Single changes in a three-helix interface: a minibinder against a bacterial peroxidase

The target here is a peroxidase from Bacteria, and the sequence shown may be just one domain of it. The binder is a 78-residue minibinder. Everything below, structures and effects on binding alike, was computed with a structural model and not measured, so treat it as likely but unverified.

Target sequence: MERDWRSAPLSGKRKAMLEYVTKLTLVPSRVTSHDVDELRGAGFSDRDVLDIAEVTAYYAYANRIADGLGVPVETWVEN

Starting design: MMMKVFRKLKKYVPNLSDIEILVIANYFLLRHRALKEDPKEARELAEGAAEMLKGGGLSDEEVDEVFKEVSEIIKKYQ

Co-folded model of the target and the binder:
């Protein structure tokens, strides 16, 4: 619940992003449009939401492949 | 690029969870994209990243170093 805190936009963005990234990482099948609305309500644009989702998904993708191959992620995704 | 940013952050704040580090990485990416078009938002995102880094135990000087190094990584991959 946000009130008249001077840093509320920063605190709200941190909380919203932590919650979204956590859910998308651990239980992606439970992510809904409400989760996106929470990011928007915290002040993230639609472009920001897309970026956040892409970064989170890329991290999961890279780690899934590394786990599946039994190698550290840095050995095959490094440029 | 993002794995290099992630690894750099993990080195400075190994006590933070992977999820917290992902959030910080997102702050840096979003900040970088906002620098020209919305300097106020870029400043707010930078403050968010700094707050989380300090929460991970970094001094103001260490936070400045992280900003320099991460910004260089992101800029290199433009």
């Amino acid at each position: 619940m946000e009130r008249d805190w001077r840093s509320a936009p920063l605190s709200g963005k941190r909380k919203a992003m932590l919650e979204y990234v956590t859910k998308l990482t651990l239980v992606p099948s439970r992510v809904t449009s409400h989760d996106v609305d929470e990011l928007r309500g915290a002040g993230f644009s639609d472009r920001d939401v897309l970026d956040i989702a892409e970064v989170t998904a890329y991290y999961a993708y890279a780690n899934r492949i590394a786990d599946g191959l039994g190698v550290p992620v840095e050995t095959w995704v490094e440029n | 690029m993002m794995m290099k940013v992630f690894r750099k952050l993990k080195k400075y704040v190994p006590n933070l969870s992977d999820i917290e580090i992902l959030v910080i990485a997102n702050y840096f990416l979003l900040r970088h994209r906002a620098l020209k078009e919305d300097p106020k938002e870029a400043r707010e995102l930078a403050e968010g990243a700094a707050e989380m880094l300090k929460g991970g135990g970094l001094s103001d000087e260490e936070v400045d170093e992280v900003f320099k190094e991460v910004s260089e990584i992101i800029k290199k991959y433009q």

The starting design sat on the target mostly through its first three helices. From helix 1, Met2 touched the target's Val55 and Tyr58, Met3 and Phe6 lay against Tyr59, and Arg7 paired with Glu78. Helix 2 ran through the middle. Its Leu22, Val23 and Asn26 faced a largely greasy surface made of the target's Met17, Leu18, Val21, Ile52, Val55 and Tyr59, while Asp18 and Tyr27 added hydrogen bonds. Further along, Leu30 sat among Phe44, Asp48, Asp51 and Ile52, and Arg33 formed a salt bridge with Asp51. Helix 3 covered the edge near the target's Leu10, Lys13 and Arg14, with Glu44 paired to Lys13.

Each mutant below was made from the best design so far, which I'll call the template. A mutant became the new template only if it was predicted to bind better.

The first mutant was E20K, on helix 2 of the binder. Glu20 sat at the margin of the interface, with only a faint contact to the target's Leu18. The change was expected to leave affinity about the same, so the starting design remained the template. Lys20 made the same faint contact. A side chain that meets so little of the target probably has little influence, even when its charge is reversed.

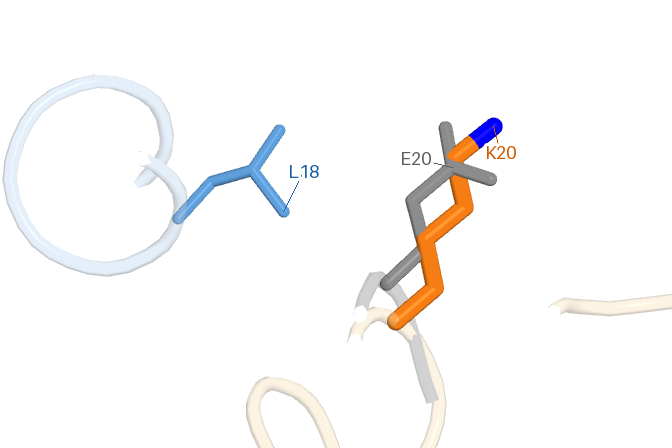
Close-up of E20K, with the old side chain in gray, the new one in orange and the target's Leu18 in blue. Only one of the repeated predictions is pictured each time, with dashes for its possible hydrogen bonds; the discussion ignores those that don't recur across predictions.

Next came V23F, also on helix 2. Val23 was a small greasy residue resting against the target's Met17, Leu18 and Val21. This mutant was expected to reduce affinity, and the template stayed as it was. The model could not place Phe23 with any certainty, so there are no new contacts to read. The likely problem is size: a bulky aromatic ring where a small side chain had fitted.

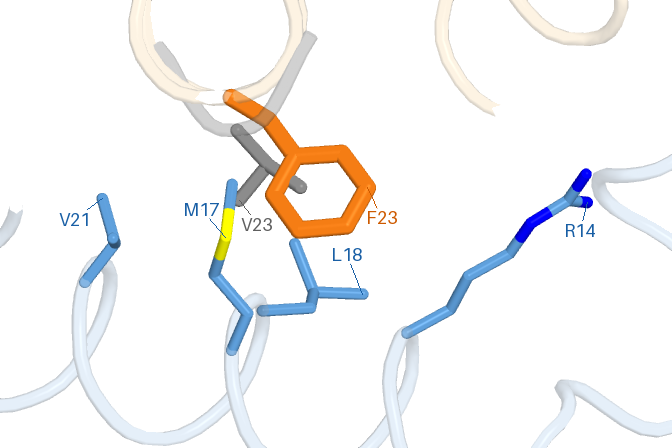
Close-up of V23F, showing the target's Arg14, Met17, Leu18 and Val21.

The following change was L30F, near the end of helix 2. Leu30 touched the target's Phe44, Asp48, Asp51 and Ile52. The mutant was expected to reduce affinity, and it was not carried forward. Phe30 kept all four of those contacts and added Met17, so a simple tally would have pointed the other way. The ring may be too large to settle well in a space that suits leucine.

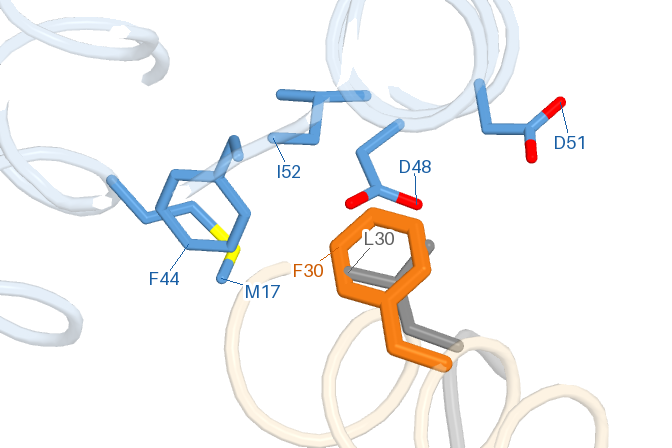
Close-up of L30F, showing the target's Met17, Phe44, Asp48, Asp51 and Ile52.

M2T was tried on helix 1. Met2 was a long, flexible, greasy side chain lying on the target's Val55 and Tyr58. This change was expected to enhance affinity, and the mutant became the new template. Thr2 kept Tyr58 but let go of Val55, which the binder's Leu29 now touched instead. The contacts don't really explain the gain; one possibility is that a shorter side chain is simply easier to accommodate here.

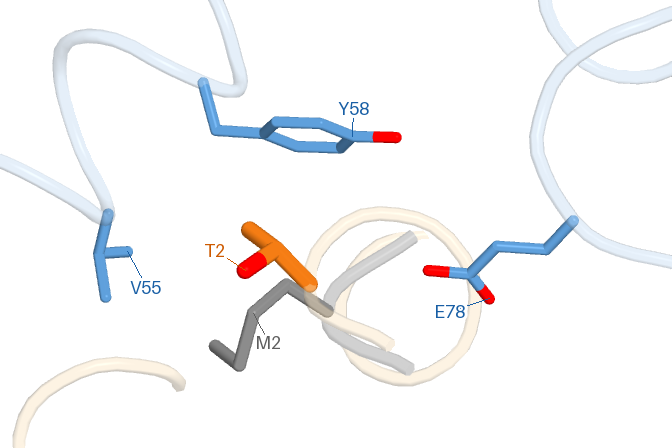
Close-up of M2T, showing the target's Val55, Tyr58 and Glu78.

With Thr2 in place, L22Y was made in the middle of helix 2. Leu22 touched the target's Val21, Thr56 and Tyr59. The mutant was expected to reduce affinity, so the template did not change. Tyr22 held on to Val21 and Tyr59, reached Thr25 and gained a hydrogen bond to Asn63, but it lost Thr56, and the binder's Asp18 lost its hydrogen bond to Tyr59. The larger, more polar side chain seems to have disturbed its surroundings by more than its new bond repaid.

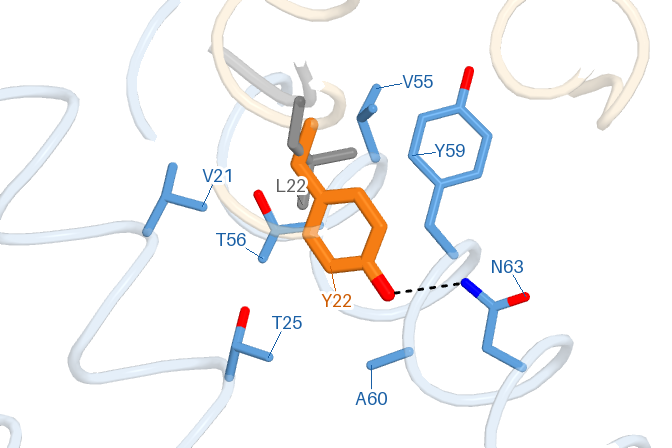
Close-up of L22Y, showing the target's Val21, Thr25, Val55, Thr56, Tyr59, Ala60 and Asn63.

R7K, on helix 1, swapped one positive side chain for another. In the template, Arg7 lay against the target's Glu74. Affinity was expected to be essentially unaffected, and the template was kept. Lys7 still touched Glu74 and also formed a salt bridge with Glu78. Since both residues carry a positive charge toward an acidic patch, it makes sense that either would serve.

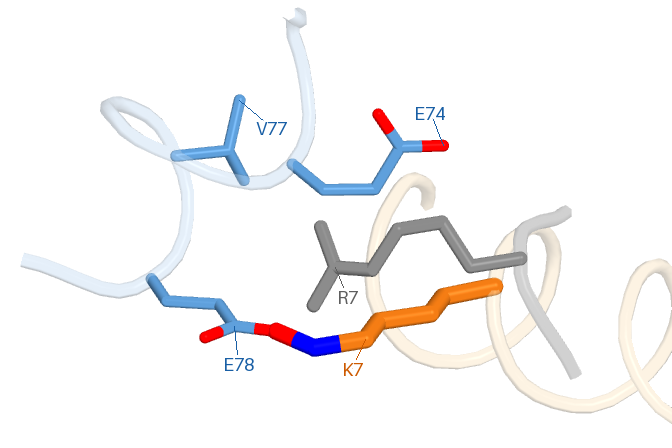
Close-up of R7K, showing the target's Glu74, Val77 and Glu78.

Position 22 was then changed again, this time as L22M. The template's Leu22 was still resting on the target's Val21, Thr56 and Tyr59. The mutant was expected to reduce affinity and was dropped. Met22 touched exactly the same three residues, so its own contacts give no explanation. Elsewhere, the binder's Met3 lost Ala62 and its Leu29 lost Val55, which may be part of the cost.

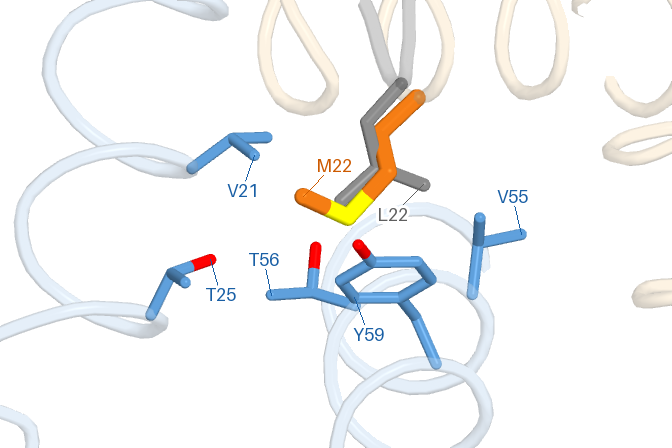
Close-up of L22M, showing the target's Val21, Thr25, Val55, Thr56 and Tyr59.

Another mutant at the same position was L22F, which put an aromatic ring in place of the leucine that met Val21, Thr56 and Tyr59. It was expected to reduce affinity strongly, and the template stood. No reliable position could be modelled for Phe22, so its contacts are unknown. Its bulk is the likeliest culprit, as the ring is larger than the leucine it replaced.

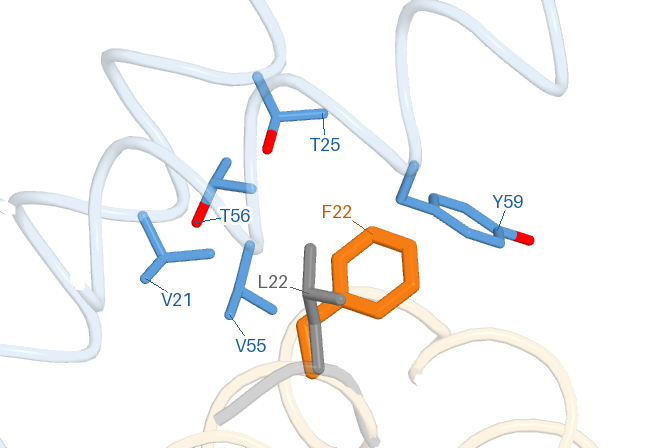
Close-up of L22F, showing the target's Val21, Thr25, Val55, Thr56 and Tyr59.

N26A came one turn further along helix 2. Asn26 placed a polar amide against the target's Met17, Ile52 and Val55, all of them greasy. The change was expected to enhance affinity, and the template now carried both Thr2 and Ala26. Ala26 made only faint contact with Met17 and Ile52, so the gain did not come from touching more. More likely, it came from no longer pressing a polar group against a surface that offers it no partner.

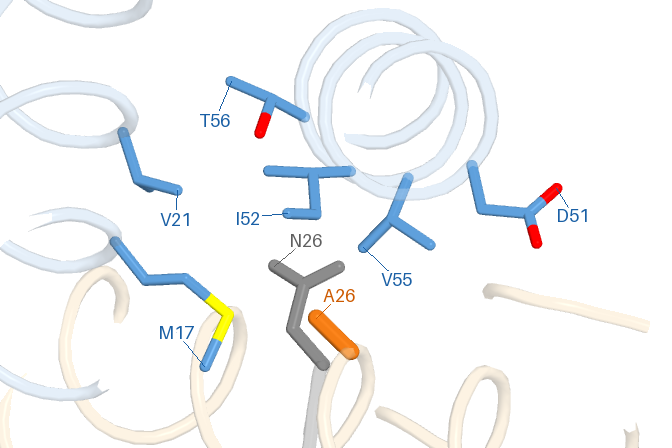
Close-up of N26A, showing the target's Met17, Val21, Asp51, Ile52, Val55 and Thr56.

L30Y returned to the far end of helix 2, where Leu30 was still touching the target's Phe44, Asp48, Asp51 and Ile52. A strong reduction in affinity was expected, and the template was left alone. The model gave no trustworthy placement for Tyr30. As with phenylalanine at this position, a ring is probably too big, and tyrosine also brings a hydroxyl group that needs somewhere to go.

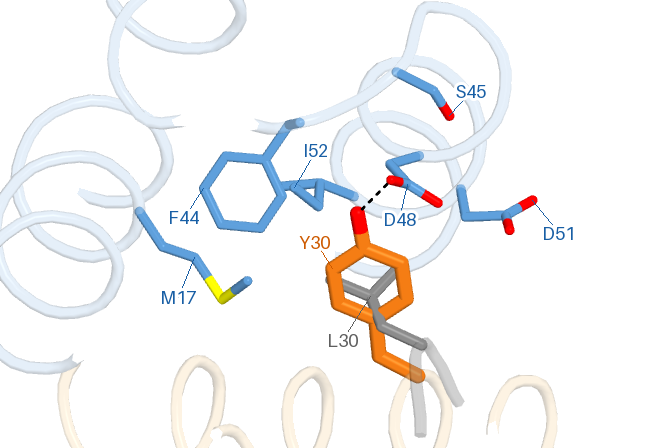
Close-up of L30Y, showing the target's Met17, Phe44, Ser45, Asp48, Asp51 and Ile52.

On helix 3, the change was M52V. Met52 reached over to the target's Arg14, its only contact. The mutant was expected to reduce affinity, so Met52 was retained. Val52 also touched Arg14, but it is shorter and probably covers less of that long side chain.

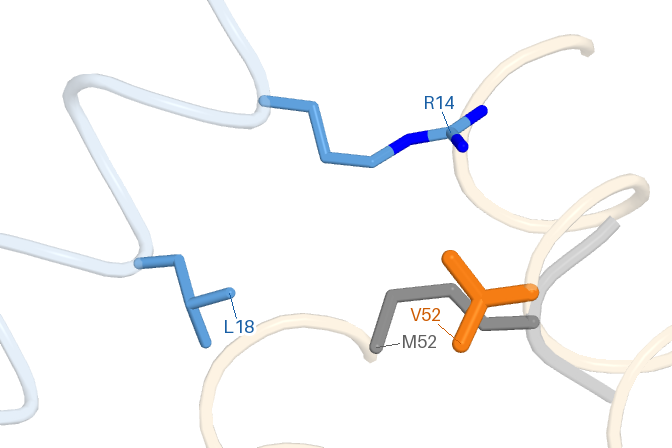
Close-up of M52V, showing the target's Arg14 and Leu18.

L30N tested a polar side chain, not much different in size from leucine, in the spot beside Phe44, Asp48, Asp51 and Ile52. It was expected to reduce affinity by a large margin and was not kept. Asn30 touched only Asp48, although the binder's Ala26 now met Ile52. Losing the greasy contacts with Phe44 and Ile52 is the probable reason.

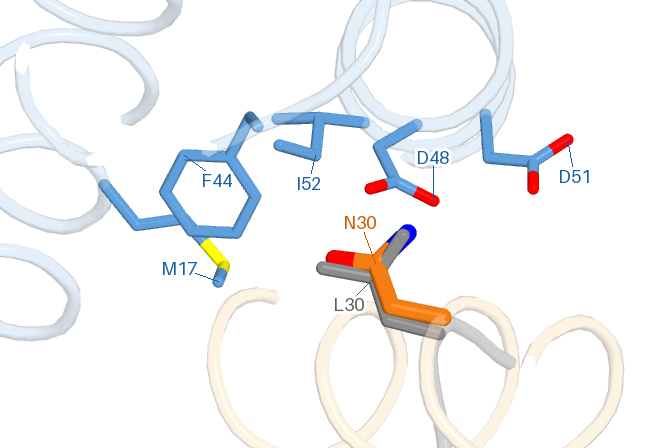
Close-up of L30N, showing the target's Met17, Phe44, Asp48, Asp51 and Ile52.

T2M put the original methionine back on helix 1, this time alongside Ala26. In the template, Thr2 touched the target's Val55 and Tyr58. The mutant was expected to reduce affinity, and Thr2 stayed. Met2 touched the same two residues, so the contacts again fail to show why. Still, the result agrees with the earlier swap in the opposite direction.

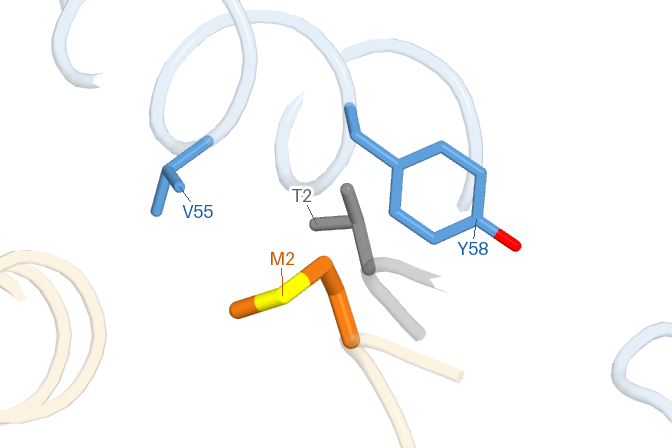
Close-up of T2M, showing the target's Val55 and Tyr58.

G48R placed a long, charged side chain on helix 3, where Gly48 had come only slightly near the target's Leu10. It was expected to reduce affinity strongly, and the template was unchanged. Arg48 did gain a hydrogen bond to the backbone of Leu10, but it also lay against Lys13. Two positive charges side by side repel, which probably outweighed the new bond.

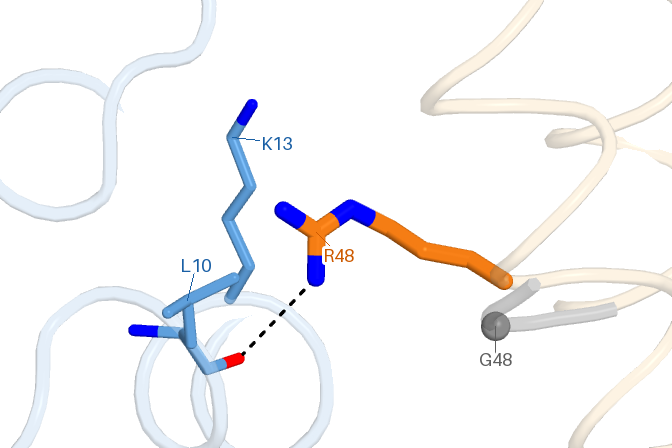
Close-up of G48R, showing the target's Leu10 and Lys13.

R33M removed a charge at the end of helix 2. Arg33 formed a salt bridge with the target's Asp51 while also lying close to Arg47, a residue of like charge. The mutant was expected to reduce affinity by a wide margin, so Arg33 was kept. Met33 made only slight contact with Arg47 and Asp51. Losing the salt bridge seems to have mattered more than any relief from the repulsion.

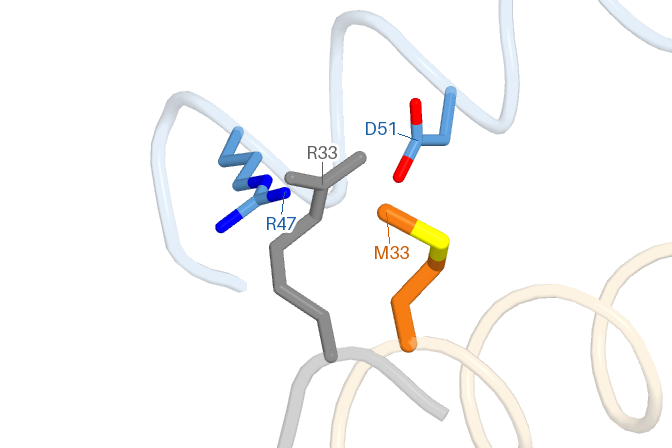
Close-up of R33M, showing the target's Arg47 and Asp51.

A25L enlarged a small side chain on helix 2. Ala25 came close to the target's Val55 without making much of it. The change was expected to enhance affinity, and the mutant became the template. Leu25 now rested firmly on Val55, and this added greasy contact is the likely reason.

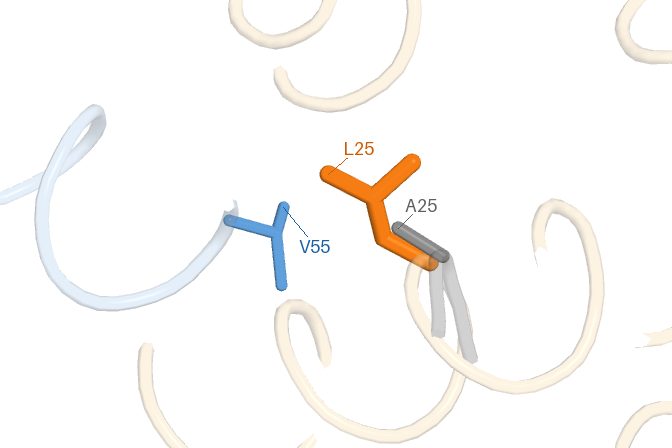
Close-up of A25L, showing the target's Val55.

That mutant was the best design of the whole series. It carries M2T + N26A + A25L and is predicted to bind far better than the starting design.

Final design: MTMKVFRKLKKYVPNLSDIEILVILAYFLLRHRALKEDPKEARELAEGAAEMLKGGGLSDEEVDEVFKEVSEIIKKYQ

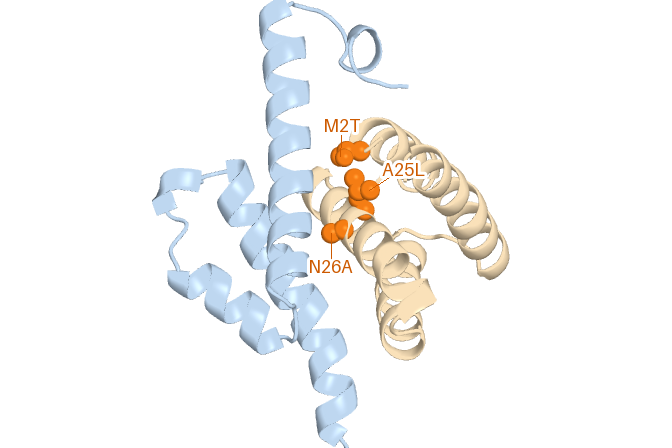
The whole final complex, with the target in pale blue, the binder in pale orange and the side chains that differ from the start as orange spheres.

So what does this target want from a binder? The predictions favor a greasy helix 2 with side chains of the right size. Leucine was preferred at position 22 over tyrosine, methionine and phenylalanine, and at position 30 over phenylalanine, tyrosine and asparagine. Position 23 preferred valine to phenylalanine. Avoid aromatic rings at all three, even when they appear to add contacts. Near the target's Val55, leucine at 25 helped, while at 26 a small alanine was better than a polar asparagine.

Charge matters at the edges. Keep an arginine at 33 to pair with the target's Asp51, and a positive residue at 7 facing Glu74 and Glu78, where lysine did as well as arginine. Don't point a positive side chain from position 48 at Lys13. At 52, methionine over Arg14 was favored over valine. Threonine beat methionine at position 2 in both directions, though the reason is unclear, and position 20 seems to matter little. Met3, Phe6, Asp18 and Tyr27 also touch the target in the final model, but they were never changed, so how much they contribute remains open.